User: The target is a PadR C-terminal domain-containing transcription regulator from Halomonas.

Target sequence: MFAKFFAWERWPEQARREELTAFREQLKERLTTYAAIEREWFSDPQALTPAQRAPWHTLRLGQRLTETWVEWVEEVMEED

Starting nanobody, numbered sequentially along the chain: QVQLVESGGGLVQAGGSLRLSCAASGSIVKLNQMGWYRQAPGKQRDFLAVIYSVGATNYADSVKGRFTISRDNAKNTAYLQMNSLKVEDTAVYYCAARTLRQPGWAYWGQGTQVTVSS

Computed backbone of the complex, before any changes:
Amino acid sequence: MFAKFFAWERWPEQARREELTAFREQLKERLTTYAAIEREWFSDPQALTPAQRAPWHTLRLGQRLTETWVEWVEEVMEED
Amino acid sequence: QVQLVESGGGLVQAGGSLRLSCAASGSIVKLNQMGWYRQAPGKQRDFLAVIYSVGATNYADSVKGRFTISRDNAKNTAYLQMNSLKVEDTAVYYCAARTLRQPGWAYWGQGTQVTVSS
Repeated sequence: MFAKFFAWERWPEQARREELTAFREQLKERLTTYAAIEREWFSDPQALTPAQRAPWHTLRLGQRLTETWVEWVEEVMEED
Repeated sequence: QVQLVESGGGLVQAGGSLRLSCAASGSIVKLNQMGWYRQAPGKQRDFLAVIYSVGATNYADSVKGRFTISRDNAKNTAYLQMNSLKVEDTAVYYCAARTLRQPGWAYWGQGTQVTVSS
């Protein structure tokens, strides 16, 4: 993704939009999966076992990163 | 610091539709997730749907295809469109919300009654 972006102005506009759209939908599907995992395995964060803590923090980091990526893709698409 | 107020509940015949709204007020922070739960008498509160601020969603299997969650970020409002309602959908429906920094659902509405008659 990042390497492609450095040459962004050389891409046809339609190819740029197709790539960003596909990435956004992949990221949104990731968020859907993260929500399902959180509900299944971490439904009560006040009562997490010691074995659950590191995986839970990893999941929450993934959610934060993935939301930020969706916001970035949408911002770039609006500039086009 | 954030108050959630549900509206749109009521009595509806089986097969009918109803749209619930959840308006968040007093919030100056981004509510990264908003969701809907329901609780029938004598039962635990059941998850129905969640929506991220960026529009990604997840649904409980029991309502997938019949219920649709949406949100309007400018209004800090989430919606639950409920179609093909069944008598077993009768419950109090609760809205919930949180930021990414909050480990669980930090804010809950008072609930709105939905009654589906046959």

Model: All structures and effects on binding here are computed estimates, untested by experiment.

User: The binder's Lys30, in CDR1, forms a salt bridge with target Glu71, and its Pro103, in CDR3, rests on target Pro45 and Trp56. With Lys30→Phe + Pro103→Asp, is binding tightened or loosened?

Model: Loosened, by the look of the prediction, so the starting design remains the incumbent. The mutant has no reliable pose. Losing a charge pair and putting a carboxylate against nonpolar rings could each be costly.

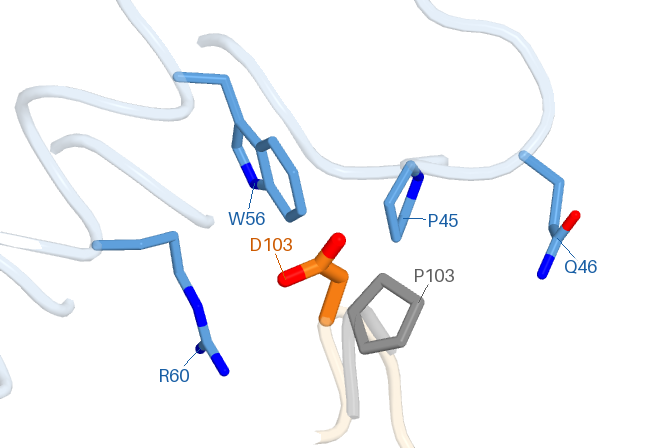
Pro103→Asp laid onto the incumbent's pose near target Pro45, Gln46, Trp56 and Arg60, with the old side chain gray, the new one orange and target residues blue. Dashes in these pictures mark polar contacts in a single prediction; a bond that most other predictions lack is treated as absent in the text.

User: In the binder's CDR2, Ser53 hydrogen-bonds to target Glu67, and Val54 sits against target Val70 and Glu71. What happens to binding with Ser53→Arg + Val54→Phe?

Model: It is predicted to fall sharply, and the mutant cannot be placed with confidence. Two large neighbors may crowd the target helix, though their effects cannot be separated.

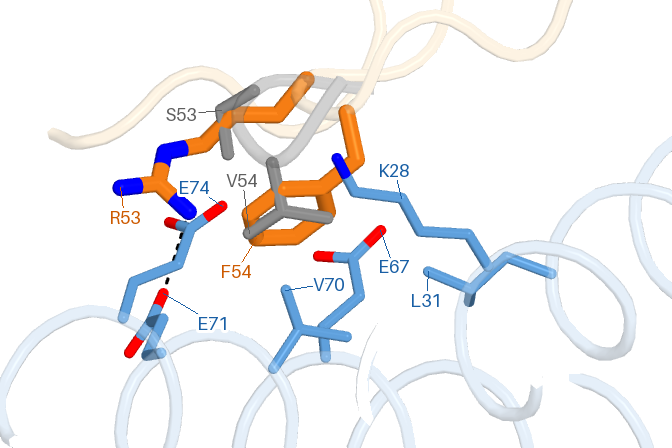
Ser53→Arg + Val54→Phe with target Lys28, Leu31, Glu67, Val70, Glu71 and Glu74.

User: The binder's Asn58, also in CDR2, touches target Ala35 and Ala36 and hydrogen-bonds to Arg39. Would Val54→Leu + Asn58→Asp bind less well than the incumbent?

Model: Yes, less well in the prediction, again without a dependable pose. Leucine may fit the valine's spot poorly, or aspartate may be uncomfortable against the alanines despite the nearby arginine.

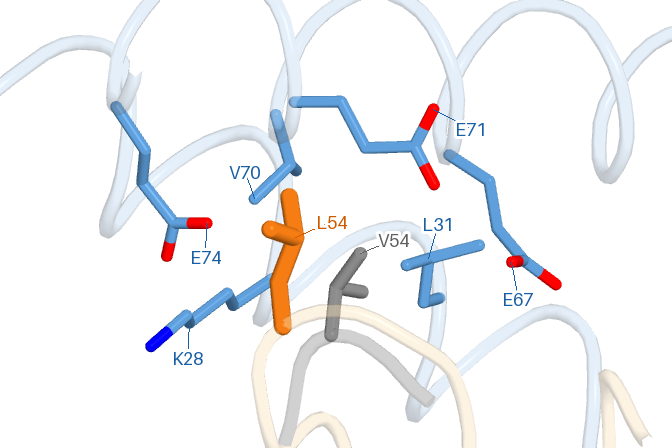
Val54→Leu laid onto the incumbent's pose, with target Lys28, Leu31, Glu67, Val70, Glu71 and Glu74.

User: Gln102, in the binder's CDR3, makes a backbone hydrogen bond to target Arg60. Should Gln102→Asp be avoided?

Model: No, it boosts predicted binding, and this mutant becomes the incumbent. Asp102 keeps the same backbone bond. No salt bridge appears, but a negative charge plausibly suits the surroundings of target Arg60, especially with the binder's own Arg98 close by.

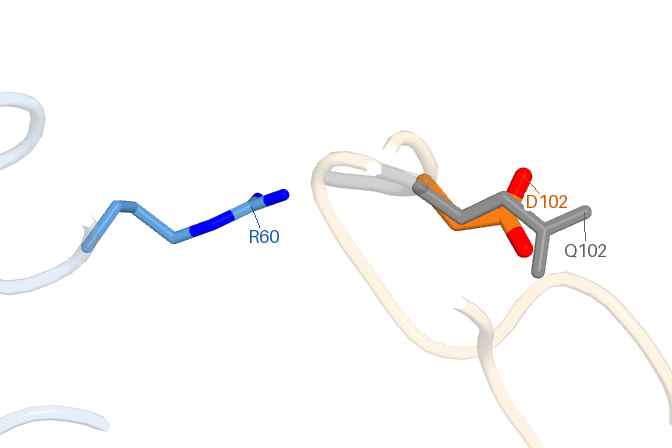
Gln102→Asp beside target Arg60.

User: The binder's Asn58 now lies on target Thr32 and Ala35, still bonded to Arg39. Its Leu100, in CDR3, makes backbone hydrogen bonds to target Arg60 and Arg64 and leans on the latter. Does Asn58→Gln + Leu100→Gln leave binding intact?

Model: Yes, and it is predicted to improve it, so both substitutions join the incumbent. Gln58 gives up the bond to target Arg39 but covers Thr32, Ala35 and Ala36. Gln100 keeps the leucine's contacts and adds a hydrogen bond to target Glu67. Broader packing or a polar group among charged residues could account for the gain.

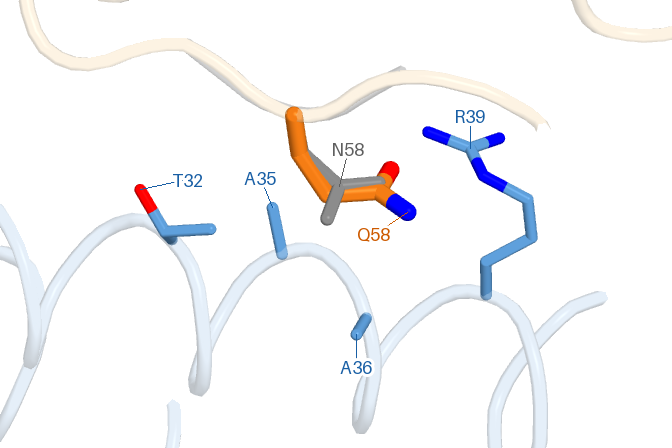
Asn58→Gln with target Thr32, Ala35, Ala36 and Arg39.

User: The binder's Gln33, in CDR1, only grazes target Glu38 and Gln63, and its Arg101, in CDR3, hardly reaches target Arg60 and Arg64. Is binding diminished with Gln33→Arg + Arg101→Leu?

Model: Yes, the prediction has it diminished. Yet Arg33 gains a salt bridge with target Glu38 and a hydrogen bond to Gln63, while Leu101 makes a backbone bond to target Arg60. These contacts do not explain the loss.

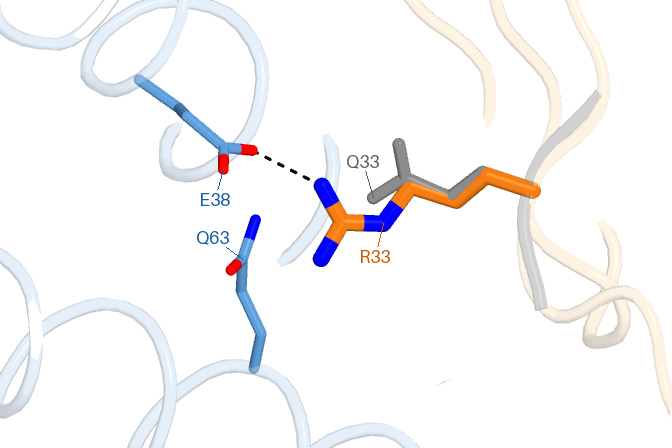
Gln33→Arg with target Glu38 and Gln63.

User: Take the binder's loosely engaged Arg101 alone. With Arg101→Thr, is binding tightened or loosened?

Model: Seemingly neither, as modeled, and the incumbent stays. Thr101 likewise only brushes target Arg60 and Arg64. Removing a positive charge near them brings no evident benefit, probably because the side chain is peripheral.

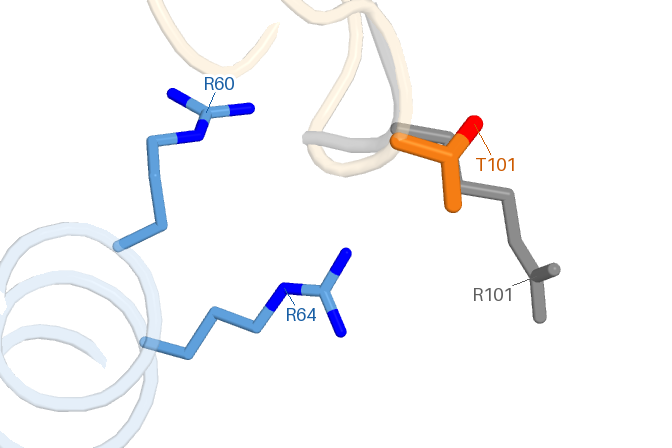
Arg101→Thr near target Arg60 and Arg64.

User: The binder's Asp102 holds the backbone bond to target Arg60. What happens to binding in the Asp102→Trp mutant?

Model: It likely goes down steeply, according to the prediction. Trp102 lies against target Trp56 and His57, but the bond to Arg60 is gone. The bulky ring may displace the loop, and its packing apparently cannot repay the lost bond and charge.

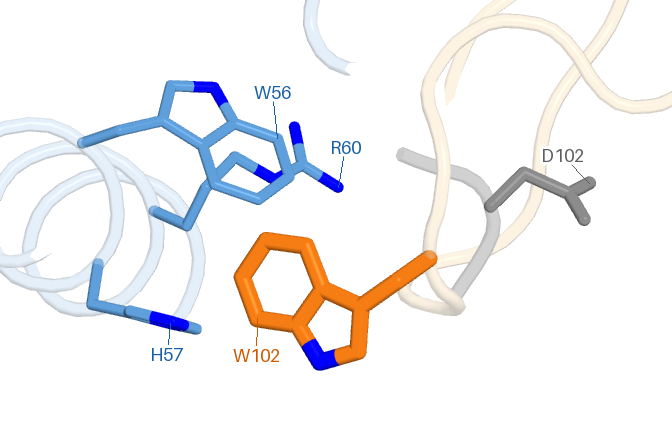
Asp102→Trp with target Trp56, His57 and Arg60.

User: The binder's Gln58 covers target Thr32, Ala35 and Ala36, and its Pro103 rests on target Pro45 and Trp56. Would Gln58→Asn + Pro103→Gly bind less well than the incumbent?

Model: Yes, far less well by the computed estimate. Asn58 regains the bond to target Arg39 but leaves Thr32, and Gly103 scarcely meets target Pro45 and Trp56. Glycine removes both a packing surface and proline's stiffness, a plausible cost, although the reversal at 58 may contribute too.

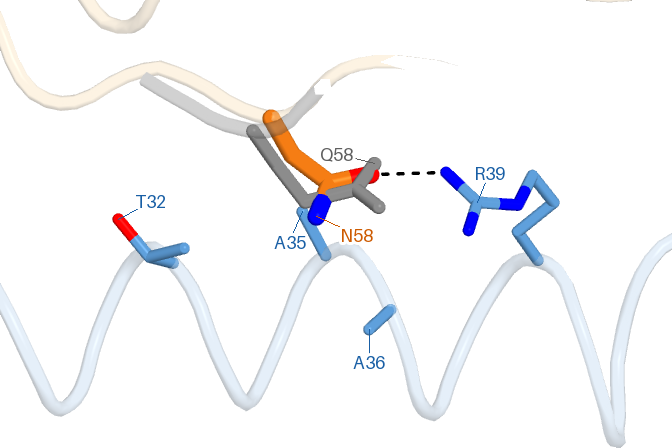
Gln58→Asn with target Thr32, Ala35, Ala36 and Arg39.

User: The binder's Arg98, in CDR3, forms a salt bridge with target Glu38, though it sits near the like-charged Arg60. Should Gln58→Glu + Arg98→Ser be avoided?

Model: Yes, predicted binding drops heavily, and no trustworthy pose emerges. Serine cannot replace the salt bridge, and glutamate brings charge to a patch of target threonine and alanines. Either could be responsible.

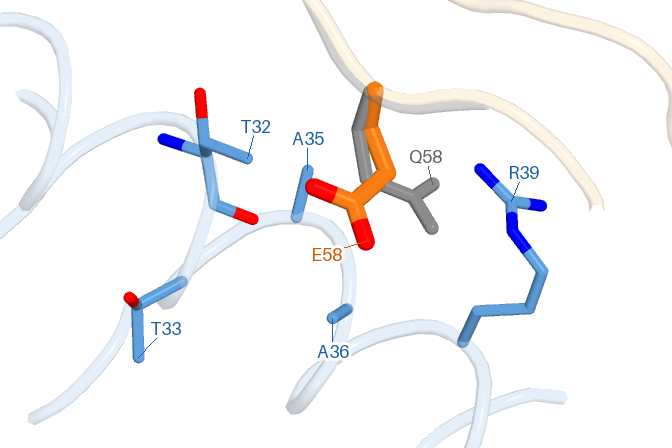
Gln58→Glu laid onto the incumbent's pose, with target Thr32, Thr33, Ala35, Ala36 and Arg39.

User: Back at the binder's Arg101, which skims target Arg60 and Arg64, does Arg101→Tyr leave binding intact?

Model: Yes, essentially untouched in the prediction, so it is not adopted. Tyr101 does settle against target Arg64, but with arginine, threonine and tyrosine all faring alike, this side chain seems to matter little.

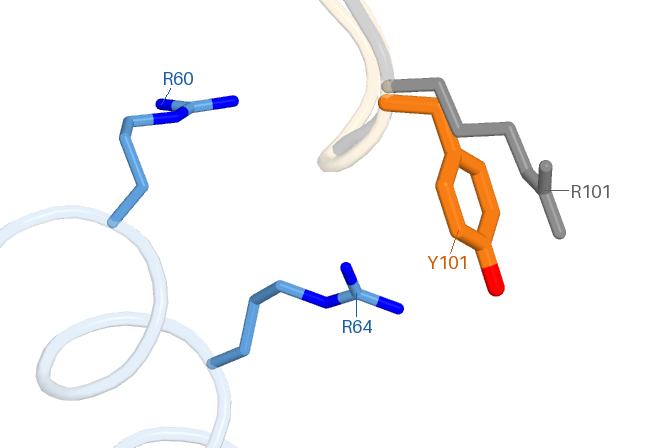
Arg101→Tyr with target Arg60 and Arg64.

User: In the incumbent, the binder's Ser53 makes only glancing contact with target Glu67. Is binding diminished in the Ser53→Phe mutant?

Model: No, it is predicted to be about the same, and the incumbent stands. Phe53 merely brushes target Glu71. The position evidently has room for a ring, so bulk at 53 alone is an unlikely explanation for the earlier result with Ser53→Arg + Val54→Phe.

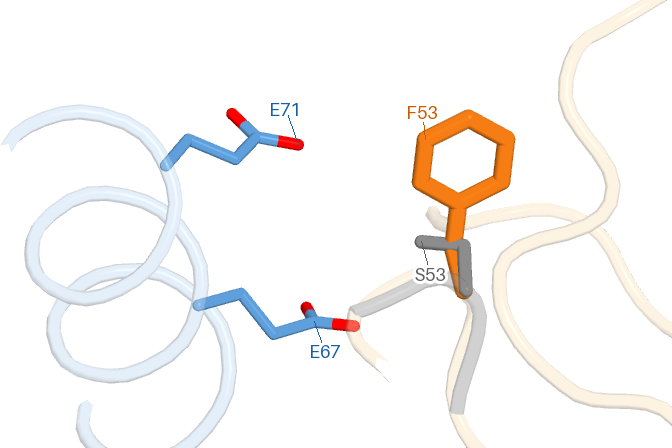
Ser53→Phe near target Glu67 and Glu71.

User: The binder's Gln58 still spans target Thr32, Ala35 and Ala36. With Gln58→Tyr, is binding tightened or loosened?

Model: Tightened, by the look of the model, making this the incumbent. Tyr58 keeps those contacts and also packs against target Arg39. A broad ring probably suits the small side chains of this helix face and can lie along the arginine. The gain comes even though the binder's Arg98 is now near that same positive residue.

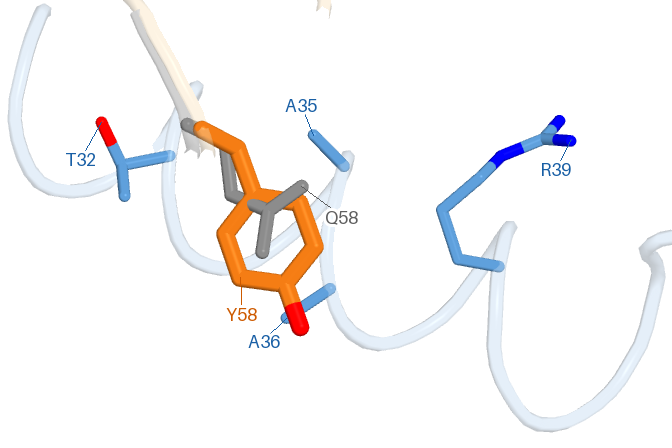
Gln58→Tyr with target Thr32, Ala35, Ala36 and Arg39.

User: Val50, in the binder's CDR2, just reaches target Ala35, while its Asp102 has the backbone bond to target Arg60. What happens to binding with Val50→Ile + Asp102→Met?

Model: It is expected to go down. Ile50 makes no more contact than valine, and Met102 keeps the backbone bond, but the binder's Asn32 loses its hydrogen bond to target Glu67. A cost from removing the negative charge would fit the other results at 102, though isoleucine may share the blame.

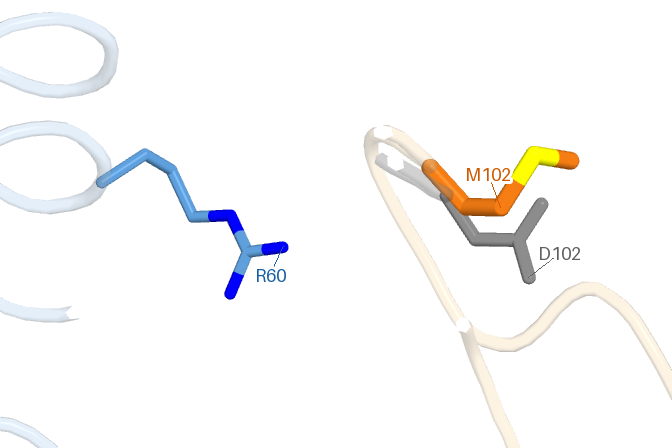
Asp102→Met beside target Arg60.

User: In the binder's CDR2, Tyr52 packs against target Leu31, Ala35 and Glu67, and hydrogen-bonds to Gln63 and the backbone of Leu31 and Ala35. The binder's Ala56 touches target Lys28 and Leu31. Would Tyr52→Pro + Ala56→Gly bind less well than the incumbent?

Model: Yes, much less well, as predicted. Pro52 has no lasting target contact, and Gly56 trades packing for a backbone bond to target Thr32. The binder's Thr57 and Tyr58 lose their hold on that threonine, and its Val54 leaves target Glu71 and picks up Lys28. Losing the tyrosine's network is the likeliest cause, though both substitutions could reshape the loop.

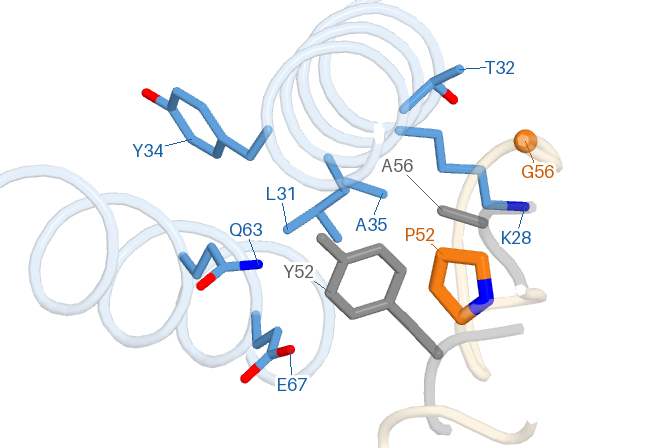
Tyr52→Pro + Ala56→Gly with target Lys28, Leu31, Thr32, Tyr34, Ala35, Gln63 and Glu67.

User: Gly104, in the binder's CDR3, lies at the fringe of target Pro45. Should Gly104→Lys be avoided?

Model: Yes, modeled binding drops. Lys104 packs against target Pro45 and Gln46, and the binder's Gln100 recovers a bond to target Glu67 that the incumbent lacks. However, the binder's Tyr52 loses its bond to the backbone of target Ala35. The loop may need glycine's flexibility, and added contact at the edge may unsettle the center.

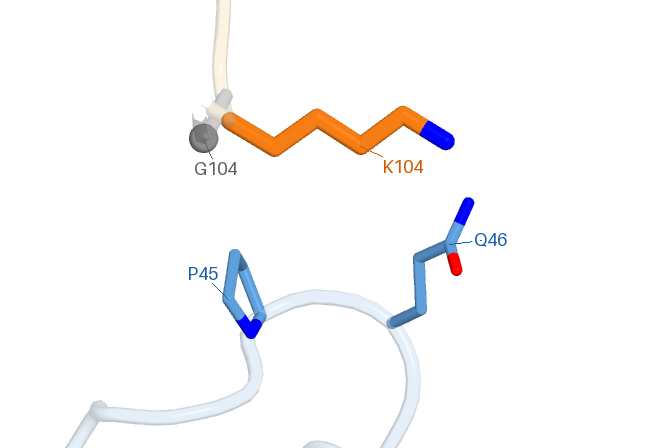
Gly104→Lys with target Pro45 and Gln46.

User: The binder's Ser53 now lightly brushes target Glu67 and Glu71. Does Ser53→Ala leave binding intact?

Model: Yes, it is essentially untouched in the prediction, and the incumbent is kept. Ala53 has no persistent target contact, suggesting that the serine hydroxyl contributes little.

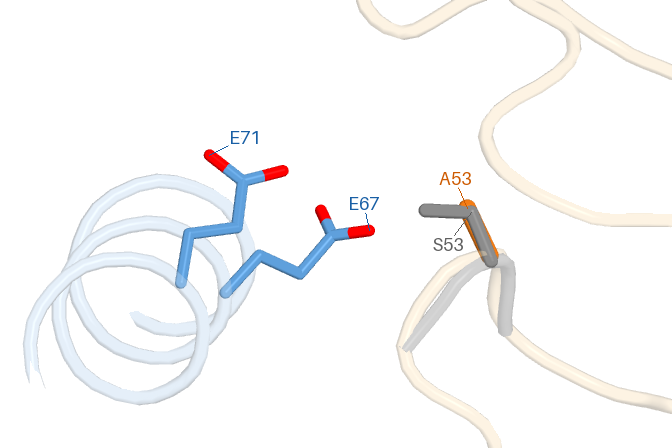
Ser53→Ala near target Glu67 and Glu71.

User: Which design is best overall, and what does this target want from a binder?

Model: The best carries Asn58→Tyr + Leu100→Gln + Gln102→Asp. It has a confidently modeled interface and is predicted to bind far better than the starting nanobody.

Final sequence: QVQLVESGGGLVQAGGSLRLSCAASGSIVKLNQMGWYRQAPGKQRDFLAVIYSVGATYYADSVKGRFTISRDNAKNTAYLQMNSLKVEDTAVYYCAARTQRDPGWAYWGQGTQVTVSS

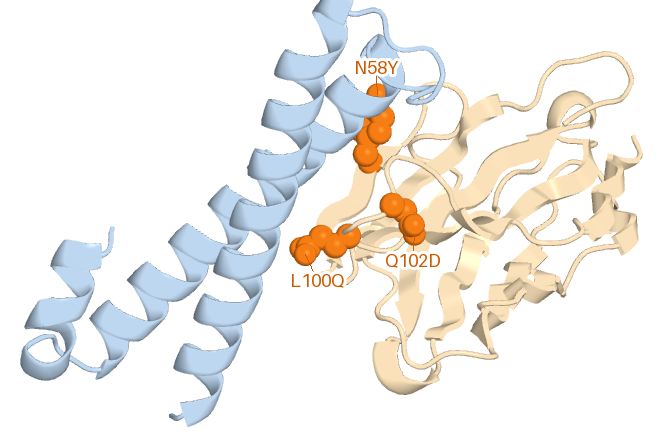
The whole final complex, with the target pale blue, the binder pale orange and side chains that differ from the start as orange spheres.

The predictions favor aromatic side chains along the target helix from Leu31 to Arg39. The binder's Tyr52 combines packing with hydrogen bonds, Tyr58 covers the small residues there, and framework Tyr37 and Phe47 meet target Arg39. Compact Val54 and Ala56 pack alongside, though neither is varied alone.

Near target Arg60 and Arg64, the predictions favor CDR3 backbone hydrogen bonds, with a small acidic residue at binder position 102. Glutamine at 100 appears suitable, although it arrives with another substitution and its bond to target Glu67 comes and goes. The binder's Pro103 on target Trp56, its Asn32 bond to target Glu67, and the salt bridges from its Lys30 and Arg98 to target Glu71 and Glu38 all look worth keeping, on evidence from paired substitutions.

Binder positions 53 and 101 tolerate the single substitutions tried, without gain. The predictions disfavor tryptophan at 102, lysine at 104 and, less certainly, acids at 58 or larger side chains at 54. Above all, they disfavor gaining new contacts at the expense of the hydrogen bonds made by the binder's Tyr52 and CDR3 backbone.